# Side chains at work between a minibinder and a NUDIX protein

A phenylalanine on a strand of the target offered a binder both an aromatic ring to lean against and a backbone to pair with. The target was a NUDIX domain-containing protein from Cytophagales, and its partner was an 85-residue minibinder. Every structure and outcome here was computed, with binding predicted from a model's assessment of the interface and never measured.

Target sequence: MEESVQNIYGHRLRIRACGICIEDNTILMVNHLGITPHHFWAPPGGGIEFGESAPDCLIREFKEETGLDIEVCDFLFGCEFMKHPLHAIELFFQVKMVGGVLKKGTDPESGEDQIIKDVAFIGWKQLDELKSEEIHGIFQIPKEKCEISQLRGYFKL

Starting binder: GLRYRIRITDGESGNMIVAYLTPDEARENAARYAAETGIHASGEEEINASAARQLLDERLRPKYGDDEERRARARARFTHRVTVD

That phenylalanine was F121. The binder's second strand ran past it and along target residues M97 to L102, while binder arginines paired with the target's acidic E23, D24 and D118.

## The second strand and second helix

The first trial was M16S, on the binder's second strand. The methionine had rested against target T26, its backbone hydrogen-bonded to that of F121. The mutation was computed to be unfavorable. No reliable pose emerged, so we can only suspect that a small, polar serine could not replace the methionine's packing.

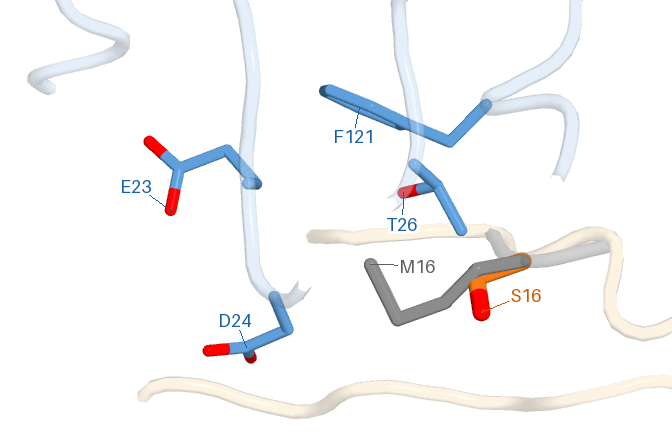
M16S beside target E23, D24, T26 and F121, with the old side chain gray, the new one orange and target residues blue. The close-ups each come from a single predicted structure, whose polar contacts are dashed; the discussion ignores those that don't recur across predictions.

Again from the starting design, L55I changed a second-helix leucine that only grazed target V101. The modelled interface improved greatly, and this became the best design so far. Isoleucine packed against V101, and binder V18 gained contact with target E23. Branching closer to the backbone probably placed the same hydrophobic bulk where the target's valine could meet it.

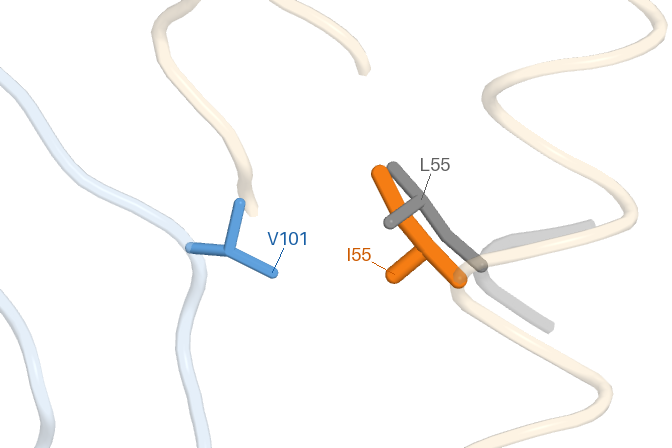
L55I beside target V101.

## Around the target's V98 to V101

With I55 carried forward, R3F replaced a binder loop arginine that hydrogen-bonded to the backbone of target V98. This variant was predicted to bind more weakly. Phenylalanine hardly reached V98, and binder N15 lost its hydrogen bond to the backbone of target G123. The ring's lack of a hydrogen-bond donor may explain the cost.

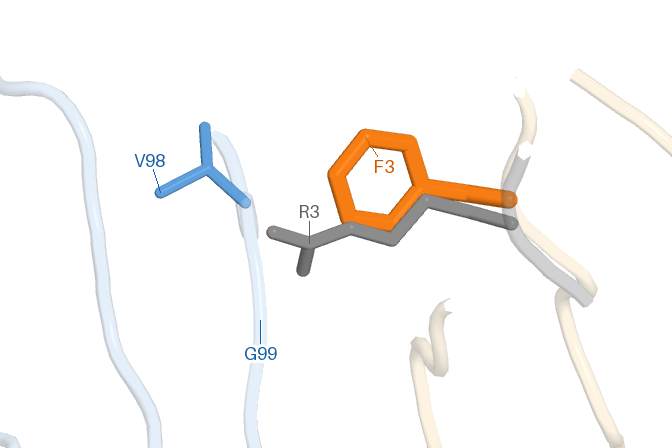
R3F near target V98 and G99.

A19G removed the methyl group with which this second-strand residue touched target V101. Predicted binding was essentially unchanged, and alanine stayed. Glycine only brushed G100 and V101, while binder N15 lost its bond to target G123 and binder V18 its contact with E23. Apparently those contacts contributed little here.

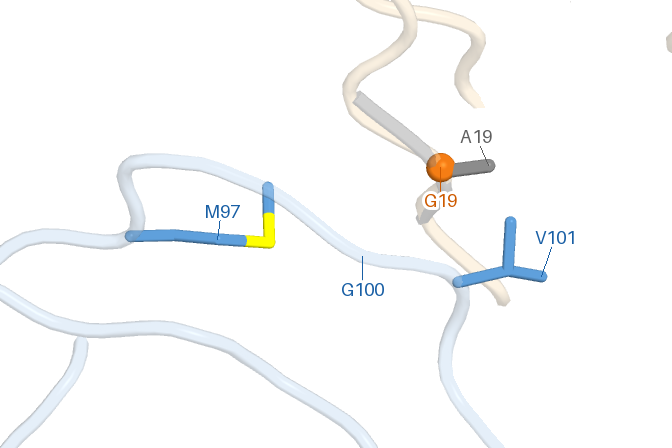
A19G with target M97, G100 and V101.

Further along the strand, L21G removed a leucine that had only marginal contact with target G100 and V101. The modelled interface deteriorated sharply, and the binder could not be placed with confidence. Such faint contacts do not explain the loss. Perhaps leucine supported the binder's own fold, or glycine made the strand too flexible.

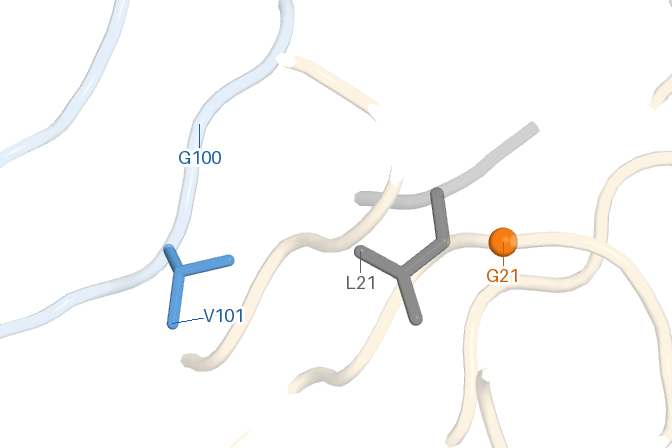
L21G near target G100 and V101.

## Acidic patches and the second helix

On the binder's first strand, R7H replaced an arginine that formed salt bridges with target E23 and D24. The prediction was for weaker binding than the best design so far. Histidine hydrogen-bonded to the same residues and packed against E23, but, being mostly neutral, it probably supplied less electrostatic attraction.

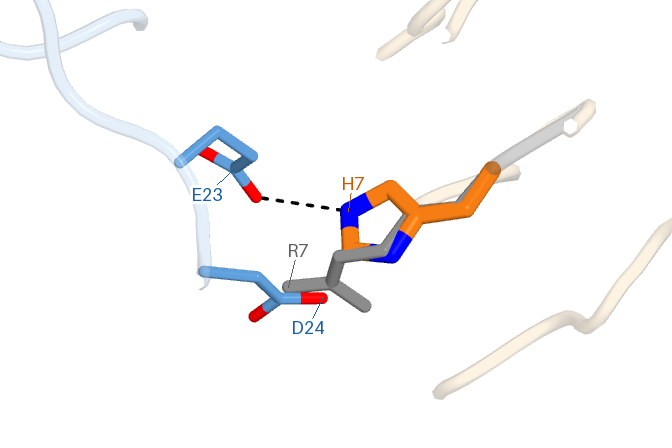
R7H facing target E23 and D24.

R59M altered the second helix, where arginine made a salt bridge with target D118 and a hydrogen bond to the backbone of V119. It was computed to be strongly unfavorable. Methionine lay instead against target K104 and I116, with a backbone hydrogen bond to T106, and binder R3 lost its bond to V98. The new neighbors suggest that arginine had helped hold the helix in position on the target.

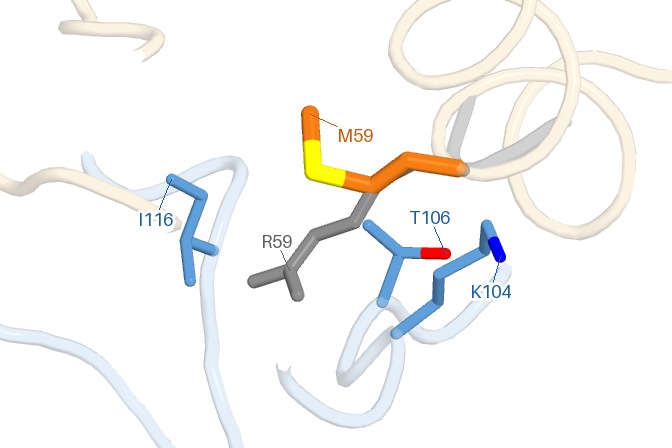
R59M with target K104, T106 and I116, the old binder laid onto the new pose.

A turn away, I55Q put an amide in place of the isoleucine nestled against target V101. The variant was predicted to bind much more weakly. There was no dependable pose to inspect, but polar glutamine was presumably a poor partner for a valine side chain, which offers no hydrogen bonds.

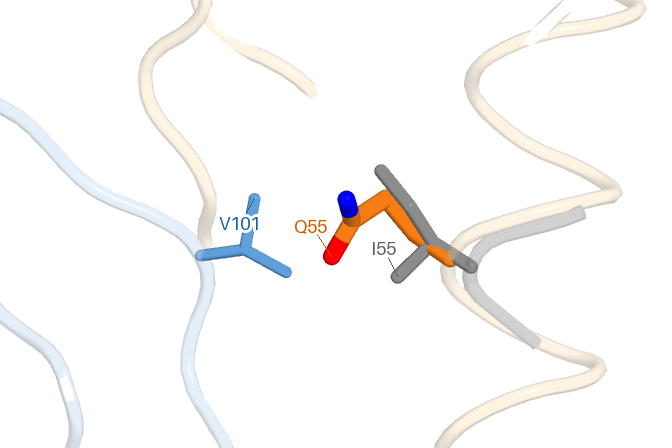
I55Q beside target V101, the variant laid onto the earlier design's pose.

Back on the first strand, R7M exchanged the arginine bridging target E23 and D24 for a long, uncharged chain. The modelled interface deteriorated. Methionine scarcely met D24, and binder M16 and V18 came away from E23. Binder N15 gained contact with target A120 but lost its bond to G123. Taken with histidine, this pointed to positive charge as the useful property.

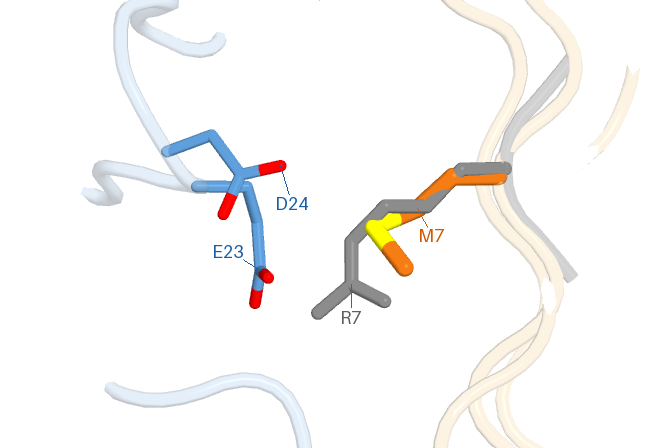
R7M facing target E23 and D24.

## The second strand and a binder loop

In the best design so far, M16 packed against target E23, T26 and F121 and paired with the F121 backbone. M16V shortened it, a mutation computed to be highly unfavorable. Valine kept only the backbone pairing. Binder R3 also lost its bond to target V98, R5 its packing against E23, and R7 its salt bridge to E23. As with serine, insufficient reach was a plausible cause.

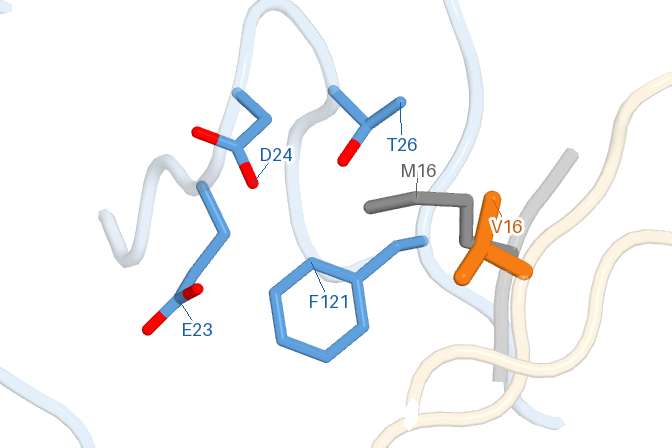
M16V among target E23, D24, T26 and F121.

R3Q returned to the loop arginine bonded to the backbone of target V98. Binding was predicted to weaken. Glutamine only skimmed V98, and binder V18 left target E23, although binder R5 gained a hydrogen bond to the backbone of M97. Glutamine can donate hydrogen bonds, unlike phenylalanine, so arginine's length or charge probably mattered too.

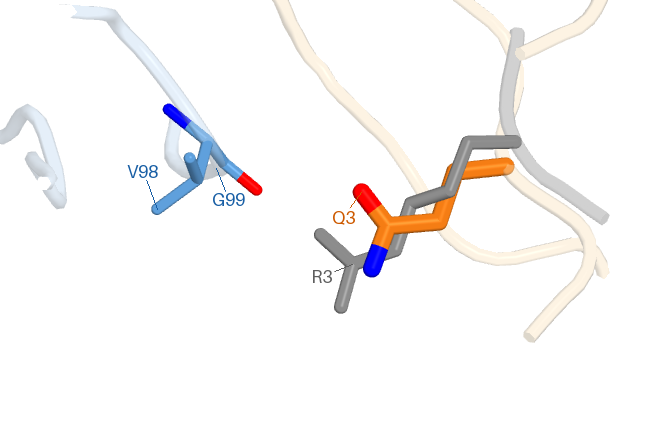
R3Q near target V98 and G99.

Y20V replaced a second-strand tyrosine that lay across target M97, V98 and G99 and shared a backbone hydrogen bond with G100. The modelled interface improved, so V20 joined I55 in the best design so far. Valine preserved all those contacts. Binder R5 gained a bond to the M97 backbone and binder S13 met target Q126, while M16 left E23. The ring seemed dispensable, and valine's preference for strands may have steadied the pairing.

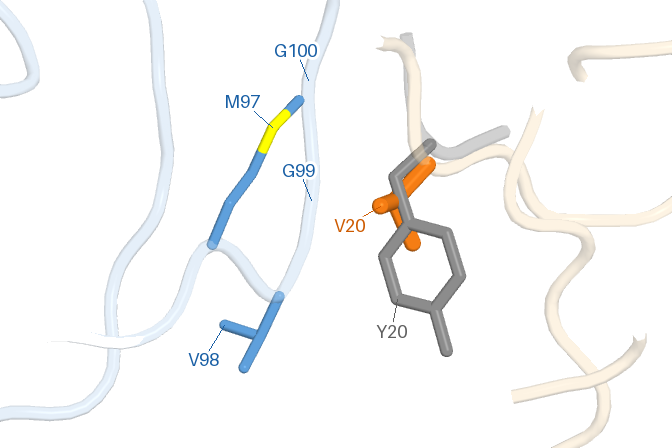
Y20V along target M97, V98, G99 and G100.

## Facing the target's V101, E23 and M97

On that new background, I55Y substituted an aromatic ring for the isoleucine touching target V101. This was computed to be unfavorable. Tyrosine still packed against V101, so the contacts alone gave no explanation. Alongside leucine and glutamine, it suggested a preference for isoleucine's particular nonpolar shape.

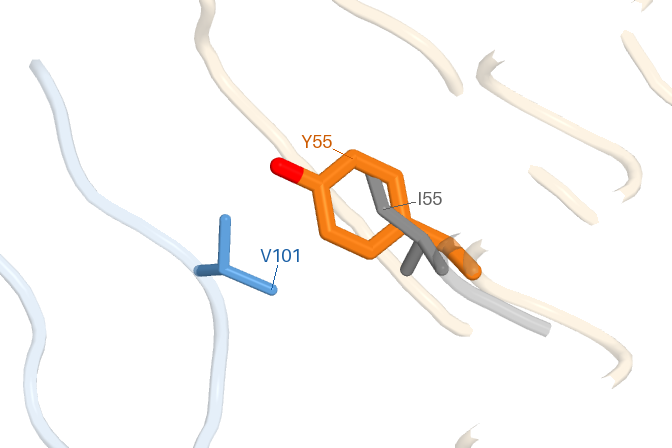
I55Y beside target V101.

R5P changed a first-strand arginine that packed against target E23, formed a salt bridge with it and bonded to the M97 backbone. The modelled interface deteriorated markedly. Proline made no lasting target contact. Binder S13 left Q126 and V18 left E23, although M16 gained packing against E23 and F121. Besides removing arginine's contacts, proline may have distorted the strand, since it has a constrained backbone and no amide hydrogen.

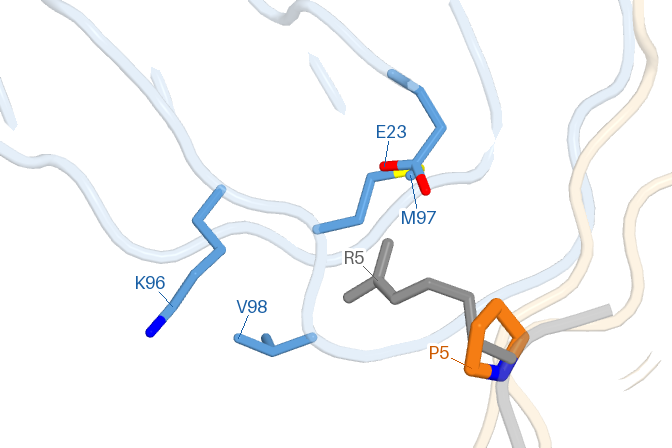
R5P with target E23, K96, M97 and V98.

V18A trimmed a second-strand valine that sat against target E23, M97 and F121. The variant was predicted to bind more tightly and became the best design so far. Alanine retained M97 and F121 and made a backbone hydrogen bond with target L102. Binder M16 traded T26 for E23 and F121, and S13 left Q126. A smaller side chain perhaps let the backbones settle closer together.

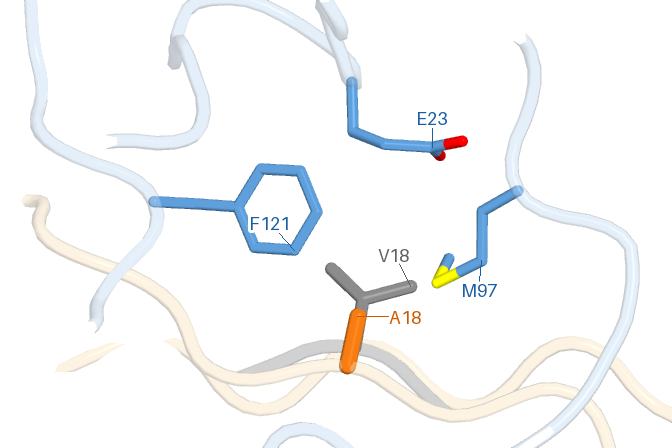
V18A among target E23, M97 and F121.

With A18 in place, R5Y replaced the arginine that paired with target E23 and bonded to the M97 backbone. The mutation was computed to be roughly neutral, and arginine was retained. Tyrosine kept the M97 bond and packed against that residue, but the E23 salt bridge went, as did binder R7's bridge to D24. New packing may have offset the lost charge.

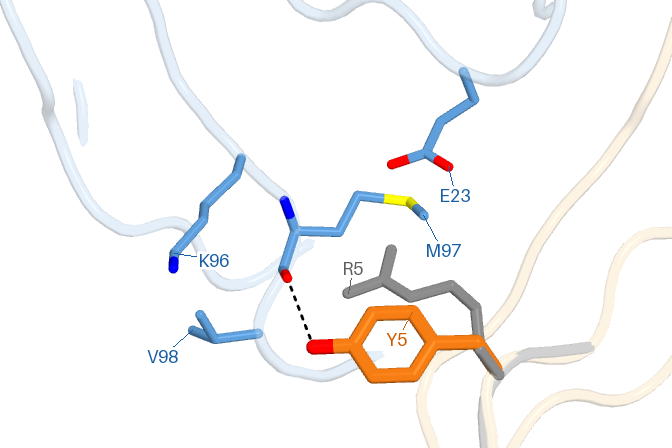
R5Y with target E23, K96, M97 and V98.

## The whole interface

The best design overall carried V18A/Y20V/L55I. It was predicted to bind much more tightly than the start, with a confidently modelled interface.

Final binder: GLRYRIRITDGESGNMIAAVLTPDEARENAARYAAETGIHASGEEEINASAARQILDERLRPKYGDDEERRARARARFTHRVTVD

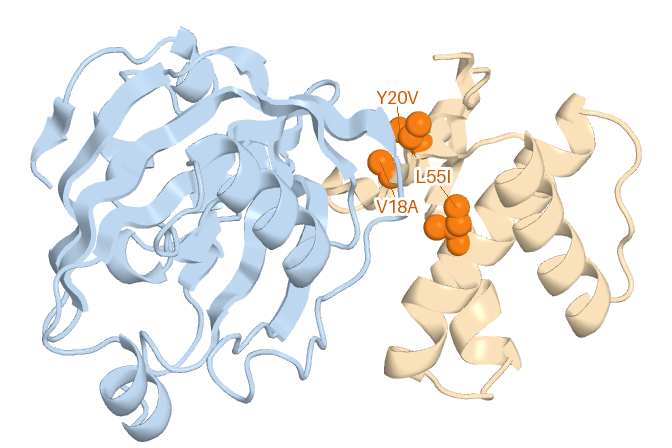
The final complex, with the target pale blue, the binder pale orange and the V18A/Y20V/L55I side chains as orange spheres.

So what did this target want? The predictions favored a binder strand whose backbone paired with target G100, L102 and F121, carrying a long methionine at 16, a small alanine at 18 and a compact valine at 20. On the helix, they favored isoleucine at 55 against target V101. Around that core they preferred arginine at 7 for target E23 and D24, at 59 for D118, and at 3 near V98. Binder position 5 accepted arginine or tyrosine, and 19 alanine or glycine.

The choices to avoid, by these predictions, were short side chains at 16, uncharged replacements at 3, 7 and 59, leucine, glutamine or tyrosine at 55, proline at 5, and glycine at 21, even though the leucine there hardly met the target.